User: How can a small helical protein cover a surface where greasy side chains lie among charged ones? The target is a carboxypeptidase regulatory-like domain-containing protein from Blastopirellula.

Target: MPKTNFTNRKPLCSAARSSLWVCGLLAFAGCGGSTYDVAPVKGQVTLDGEPIPQTSVMFLPDSGRPAVAITDEQGNYELAYTRDSRGAPPGIYRVEISTAALLSFPKPSDEKFPARYNTETELVYEVKDEINLIDFHLQKK

Starting binder: QALEIRAYRYLVYRRIAANPKYRDVAEAFARGLLFVSEIRERIKDDPELSEIFEDYVDFAGLSDDEPQ

A model of the two together, with the target as the first chain:
């Protein structure tokens, strides 16, 4: 008489679910969270007061993984750190804001922004362990 | 998503190109002429650059057999 593996079909799936719930607190602390301690970073980019869409915003740390974003049609951005995490680790960043970065073969003549905002960036910002609202009010001059 | 990957790719290009040892790699990378595995092999002796490249590969969801 085959026992139909009733032991395999018992509410052990429920126990696995219960185990998941119990480990949920530990998994929440150890497995359920991101592998990166990132803080959200959002804001708007304007040029001479006008929101600028389709513009790259790149947060460059001294070492480690950068965080990048593209502005939307209202000039708003939100940094991406990985495919699955949004923001950047707390720390100090040089910021580059560029239109040329989106081209297949970028040339200096393709850049619409002064070099002080990209290749010779003077933008330095701290990402704090909180929601960061950082706007960039660029000037063409 | 695609524009974010392109922006990231530009950063990687600049990091490769910053070292004259890798000028040919940087040019090939910019033109999309190499697979992920070929670039990894050519820069393997620079651990910092390799880490940056692998971060890009992960961000872009690329596999070893894909041109980048």
């Amino acid at each position: 008489m085959p026992k139909t593996n009733f032991t395999n079909r018992k509410p052990l799936c429920s126990a696995a679910r219960s185990s998941l719930w119990v480990c949920g607190l530990l998994a929440f602390a150890g497995c359920g969270g991101s592998t990166y301690d990132v803080a959200p970073v959002k804001g708007q980019v304007t040029l001479d007061g006008e929101p600028i869409p389709q513009t790259s915003v790149m947060f460059l740390p001294d070492s480690g993984r950068p965080a990048v974003a593209i502005t939307d049609e209202q000039g708003n951005y939100e940094l991406a750190y990985t495919r699955d995490s949004r923001g950047a680790p707390p720390g100090i960043y040089r910021v580059e804001i560029s239109t040329a970065a989106l081209l297949s073969f970028p040339k200096p003549s393709d850049e619409k922004f002064p070099a002080r905002y990209n290749t010779e960036t003077e933008l330095v910002y701290e990402v704090k362990d909180e929601i960061n609202l950082i706007d960039f009010h660029l000037q063409k001059k | 998503q695609a524009l974010e990957i392109r922006a990231y790719r530009y950063l990687v290009y600049r990091r490769i190109a910053a070292n004259p040892k890798y000028r040919d790699v940087a040019e090939a990378f910019a033109r999309g002429l190499l697979f992920v595995s070929e670039i990894r092999e050519r820069i393997k002796d620079d651990p910092e650059l390799s880490e940056i490249f692998e971060d890009y590969v992960d961000f872009a969801g690329l596999s070893d057999d894909e041109p980048q």

Expert: It has to bury nonpolar groups without stranding charges away from water. All structures and binding effects here are computed, not measured. Each round is compared with the reference, the best design so far. Substituted residues are the binder's, and the partners they touch are the target's.

User: In helix 1, Arg6 touches Leu102 and hydrogen-bonds to its backbone, while Tyr10 rests on Ala101 and Pro106. What is the net effect of tryptophan in place of Arg6 and aspartate in place of Tyr10?

Expert: A large predicted loss. Trp6 touches Leu102 and Leu103 without the hydrogen bond, and Asp10 hardly reaches the target. Either loss could be responsible.

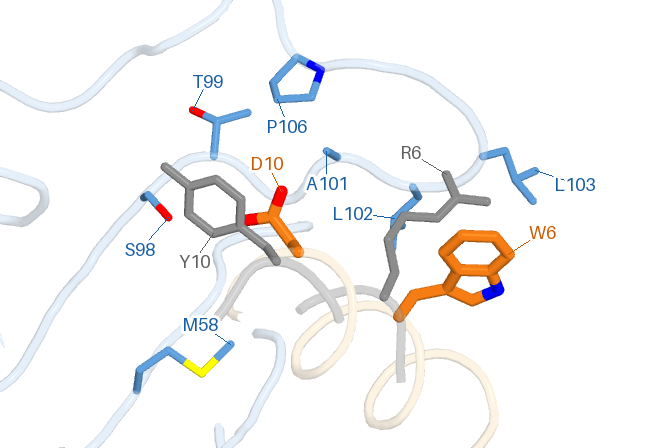
Tryptophan in place of Arg6 and aspartate in place of Tyr10 near Leu102 and Pro106, with old side chains gray, new ones orange and target residues blue. These views use one predicted model apiece and draw its polar contacts as dashes; the description keeps to bonds found in a majority of the models.

User: On that helix, Glu4 forms a salt bridge with Arg86, and Arg14 with Glu96. True or false: proline in place of Glu4 with valine in place of Arg14 weakens binding.

Expert: True, as modelled. Pro4 lies against Val68, Ala69, Ile70 and Ala80, but Val14 finds no partner. That packing apparently cannot offset losing both bridges.

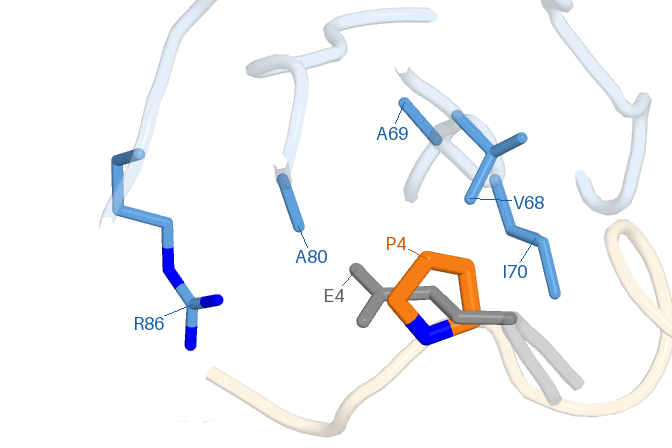
Proline in place of Glu4, near Val68 and Arg86.

User: Leu3, in helix 1, touches Ile70; loop residue Asp46 has no lasting contact. Is glutamine in place of Leu3 with serine in place of Asp46 better, worse or equivalent?

Expert: Better in prediction, and this becomes the reference. Gln3 keeps Ile70, adds Leu102 and hydrogen-bonds to Gln54. Ser46 stays clear, so glutamine is the likelier contributor.

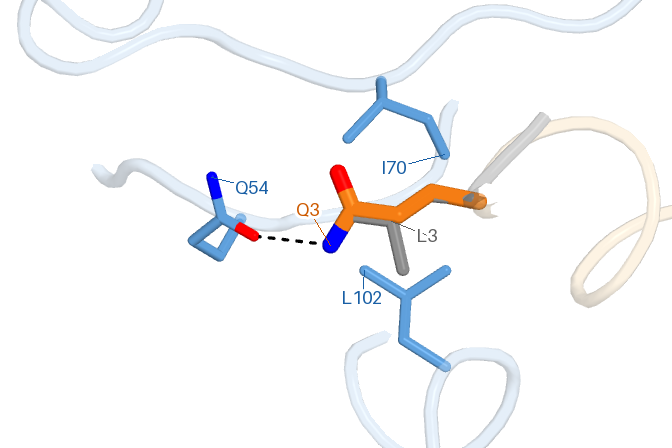
Glutamine in place of Leu3, near Gln54, Ile70 and Leu102.

User: Arg14 pairs with Glu96, and loop residue Gly61 grazes Arg83. What comes of lysine in place of Arg14 and glutamine in place of Gly61?

Expert: No net effect is predicted, so the reference stays. Lys14 preserves the bridge and Gln61 leans on Arg83. Either positive side chain seems to suit Glu96.

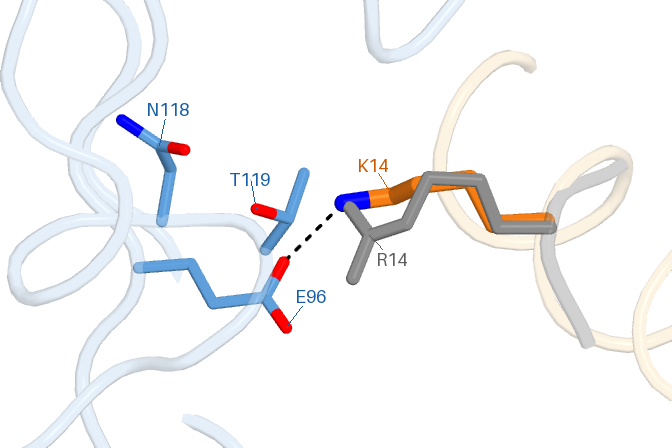
Lysine in place of Arg14, near Glu96.

User: Gln3 meets Gln54, Ile70 and Leu102; Phe59, in helix 4, nestles among Val68, Ala80, Tyr81 and Thr82. Does isoleucine in place of Gln3 with tryptophan in place of Phe59 loosen binding?

Expert: Yes, greatly, by prediction. Ile3 retains only Ile70, Trp59 trades Tyr81 for Arg83, and binder Asp58 loses its bridge to target Arg65. Both substitutions may contribute.

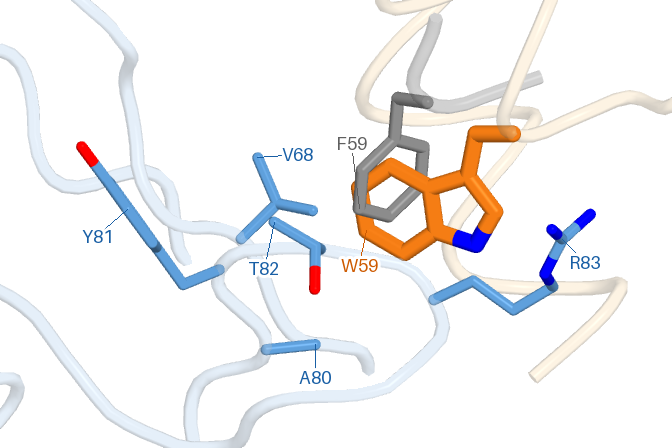
Tryptophan in place of Phe59, near Tyr81 and Arg83.

User: Terminal Gln1 has no steady partner, and Phe59 has those four. How do tryptophan in place of Gln1 and methionine in place of Phe59 rate?

Expert: Far worse, as computed. Trp1 reaches Thr82 and Arg83, but Met59 touches only Arg65, and binder Arg6 loses its hydrogen bond. Vacating the phenylalanine's patch is a plausible cause.

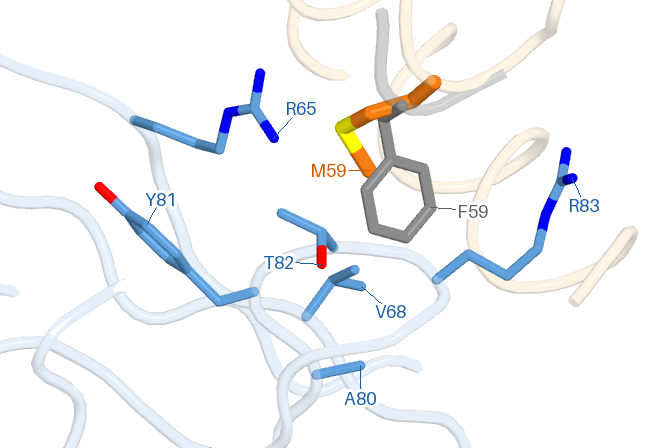
Methionine in place of Phe59, near Arg65 and Val68.

User: Gln3 has its three partners, and Tyr10 touches Ala101, Pro106 and now Lys107. What follows from arginine in place of Gln3 and phenylalanine in place of Tyr10?

Expert: A large modelled loss. Arg3 keeps only Ile70, and Phe10 lets go of Lys107. Arginine may fit poorly on this largely nonpolar spot, though the pairing leaves that unsettled.

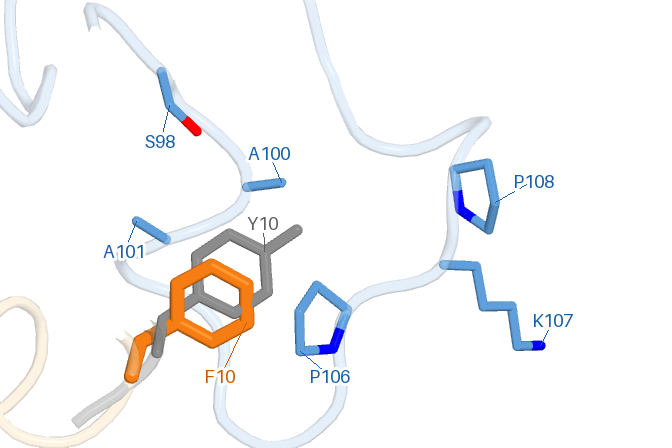
Phenylalanine in place of Tyr10, near Ala101, Pro106 and Lys107.

User: Glu38, in helix 3, has no steady contact; Phe59 fills its patch. True or false: alanine in place of Glu38 with tryptophan in place of Phe59 binds less tightly.

Expert: True, in prediction. Ala38 stays clear, while Trp59 keeps all four partners and adds Arg83. Binder Asp58 again loses its bridge, suggesting that the larger ring disturbs its neighbor.

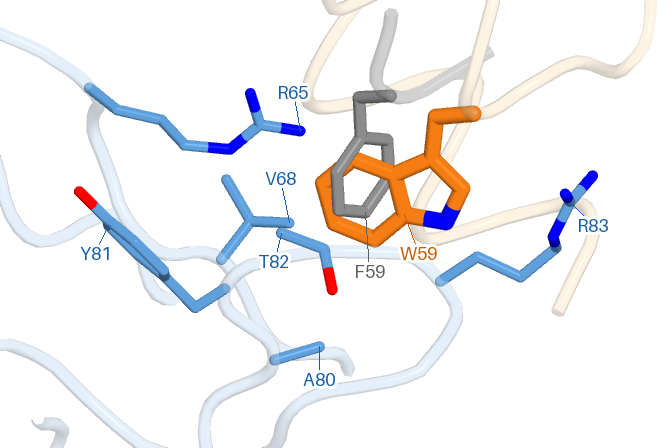
Tryptophan in place of Phe59, near Arg65, Tyr81 and Arg83.

User: Glu4 now just skims Val68, Ala69, Ile70 and Ala80; Ile52, in helix 4, has no steady partner. Evaluate arginine in place of Glu4 with leucine in place of Ile52.

Expert: A better predicted binder, and the new reference. Arg4 lies on Val68 and Ala80, and Leu52 reaches Pro66. Added packing may outweigh having Arg4 near the like-charged Arg86.

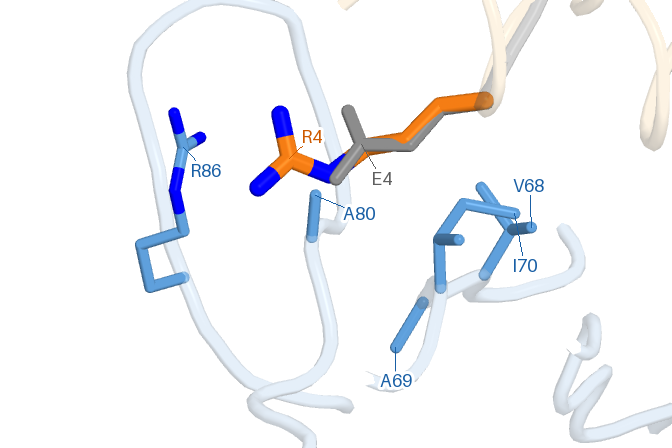
Arginine in place of Glu4, near Val68, Ala80 and Arg86.

User: Ala7, in helix 1, lightly contacts Ser56, Met58, Val68, Ile70, Ala101 and Leu102. Arg31, in helix 2, brushes Phe105. What do tyrosine in place of Ala7 and tyrosine in place of Arg31 do?

Expert: Predicted binding falls sharply, and no reliable bound arrangement emerges. Ala7 is so closely surrounded that a ring probably cannot fit, although position 31 could also matter.

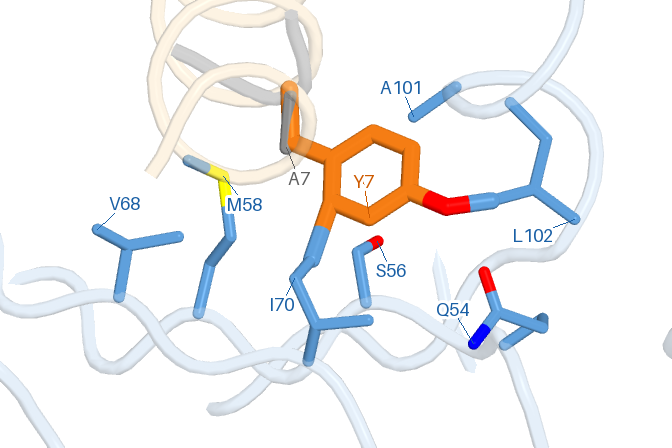
Tyrosine in place of Ala7, near Met58, Val68 and Ile70.

User: Gln1 grazes Arg83, and Tyr10 covers Ala101 and Pro106. Is binding weaker with phenylalanine in place of Gln1 and leucine in place of Tyr10?

Expert: Much weaker, as modelled. Phe1 meets Arg83, while Leu10 touches Phe105 and Pro106 but leaves Ala101. A flat ring may cover this surface better.

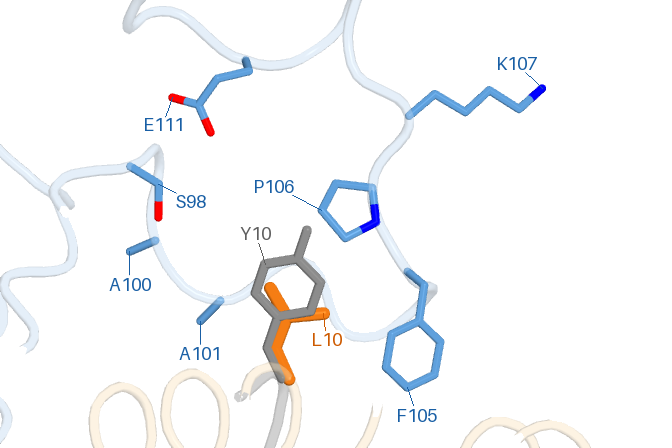
Leucine in place of Tyr10, near Ala101, Phe105 and Pro106.

User: Tyr10 keeps those partners, and Leu52 touches Pro66. Better, worse or equivalent: phenylalanine in place of Tyr10 with tyrosine in place of Leu52?

Expert: Equivalent in prediction, so neither is kept. Phe10 touches Met58 and Ala101, and Tyr52 holds Pro66. The hydroxyl at 10 looks dispensable, pointing to Arg3 in the earlier pairing. Binder Gln3 loses its hydrogen bond here, so that bond seems inessential too.

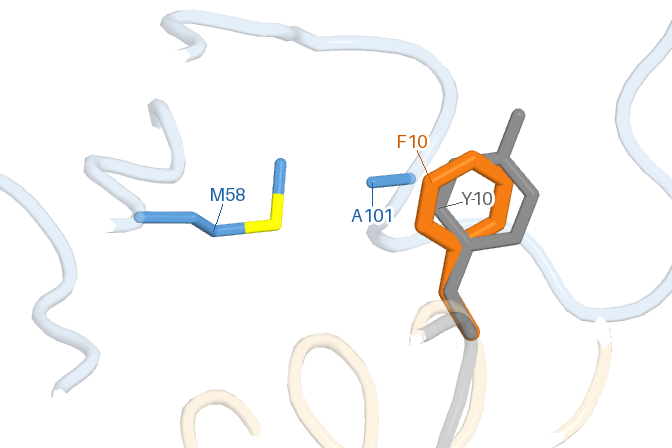
Phenylalanine in place of Tyr10, near Met58 and Ala101, with the old binder laid onto the new pose.

User: Leu11, in helix 1, sits on Met58, Leu60 and Pro66; Gly61 skims Arg83. What is the net effect of phenylalanine in place of Leu11 and arginine in place of Gly61?

Expert: A predicted loss. Phe11 gives up Pro66, and Arg61 bridges to Asp84 but presses against Arg83. Poorer fit or charge repulsion could explain it.

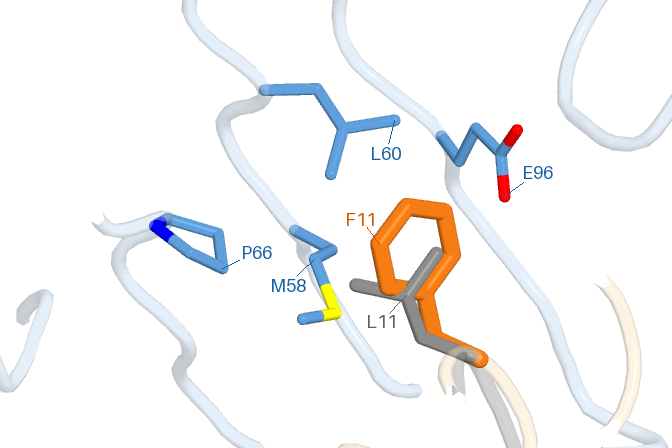
Phenylalanine in place of Leu11, near Met58, Leu60 and Pro66.

User: Tyr8, in helix 1, touches Pro66, and Ala30, in helix 2, grazes Phe105. True or false: tryptophan in place of Tyr8 with arginine in place of Ala30 weakens binding.

Expert: False; predicted binding tightens, and this becomes the reference. Trp8 keeps Pro66. Arg30 lies along Phe105 and Lys107 and hydrogen-bonds to the Phe105 backbone, which may outweigh repulsion from the lysine. Neither substitution is tested alone.

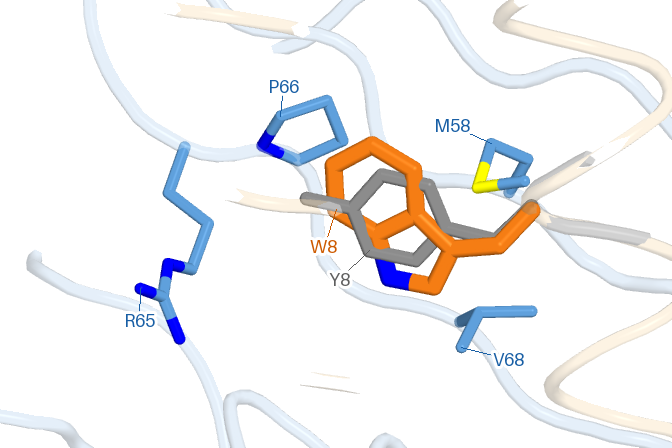
Tryptophan in place of Tyr8, near Pro66.

User: Leu52 rests on Pro66, and Phe59 on its usual four partners. Evaluate phenylalanine in place of Leu52 with isoleucine in place of Phe59.

Expert: A far worse binder, as computed. Phe52 keeps Pro66, but Ile59 touches only Arg65 and Thr82. Since position 52 tolerated tyrosine, the missing ring at 59 is the likelier cause.

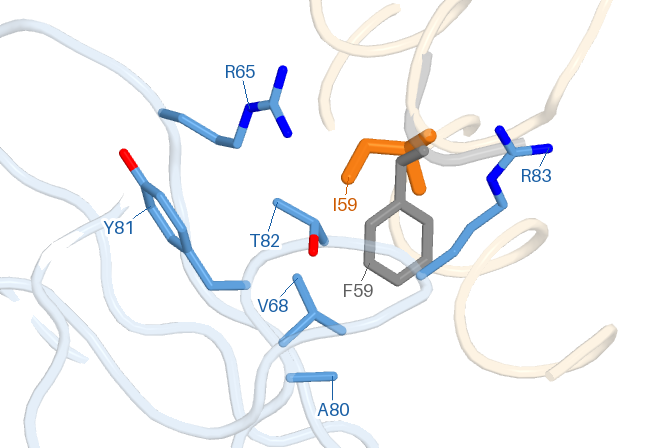
Isoleucine in place of Phe59, near Arg65, Val68 and Thr82.

User: Arg4 lies on Val68 and Ala80 near Arg86; Ile43, in helix 3, has no steady contact. What results from glutamate in place of Arg4 and valine in place of Ile43?

Expert: No net predicted effect, so the reference stands. Glu4 keeps Val68 and bridges to Arg86, while Val43 stays clear. Either charge seems acceptable, hinting that Leu52 mattered in the earlier gain.

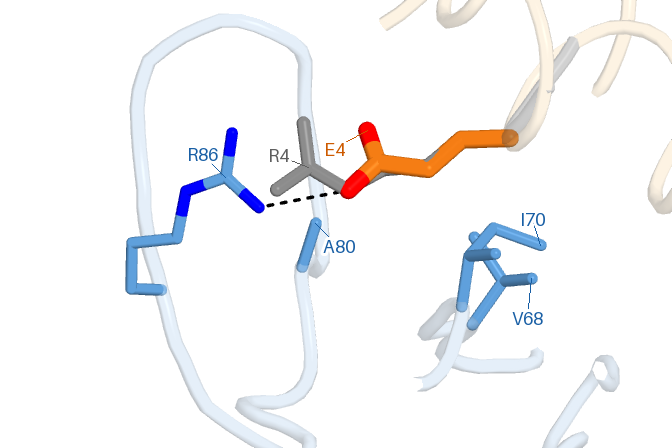
Glutamate in place of Arg4, near Val68 and Arg86.

User: Which design is best overall?

Expert: The one carrying Gln3, Arg4, Trp8, Arg30, Ser46 and Leu52. It has a confidently modelled interface and is predicted to bind far better than the start.

Final binder: QAQRIRAWRYLVYRRIAANPKYRDVAEAFRRGLLFVSEIRERIKDSPELSELFEDYVDFAGLSDDEPQ

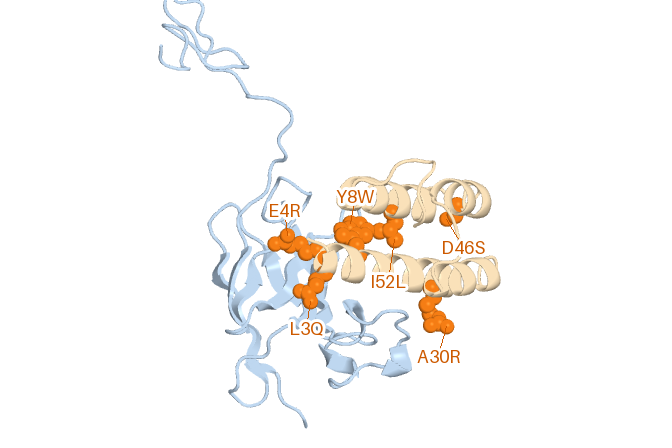
The final complex, with the target pale blue, the binder pale orange and side chains that differ from the start as orange spheres.

User: What does this target want from a binder?

Expert: The predictions favor a nonpolar core: phenylalanine at binder position 59 against target Val68, Ala80, Tyr81 and Thr82, an aromatic ring at 10 by Ala101, leucine at 11 over Met58 and Leu60, and Trp8 and Leu52 on Pro66. Around it, they favor glutamine at 3, arginines at 6 and 30 beside target Leu102 and Phe105, a positive charge at 14 for Glu96, and aspartates at 55 and 58 for Arg65. Position 4 accepts either charge.

Because the substitutions come in pairs, individual causes remain inferences, but the predictions argue against bulk at 7, a nonaromatic residue at 10, isoleucine or arginine at 3, and replacing Phe59.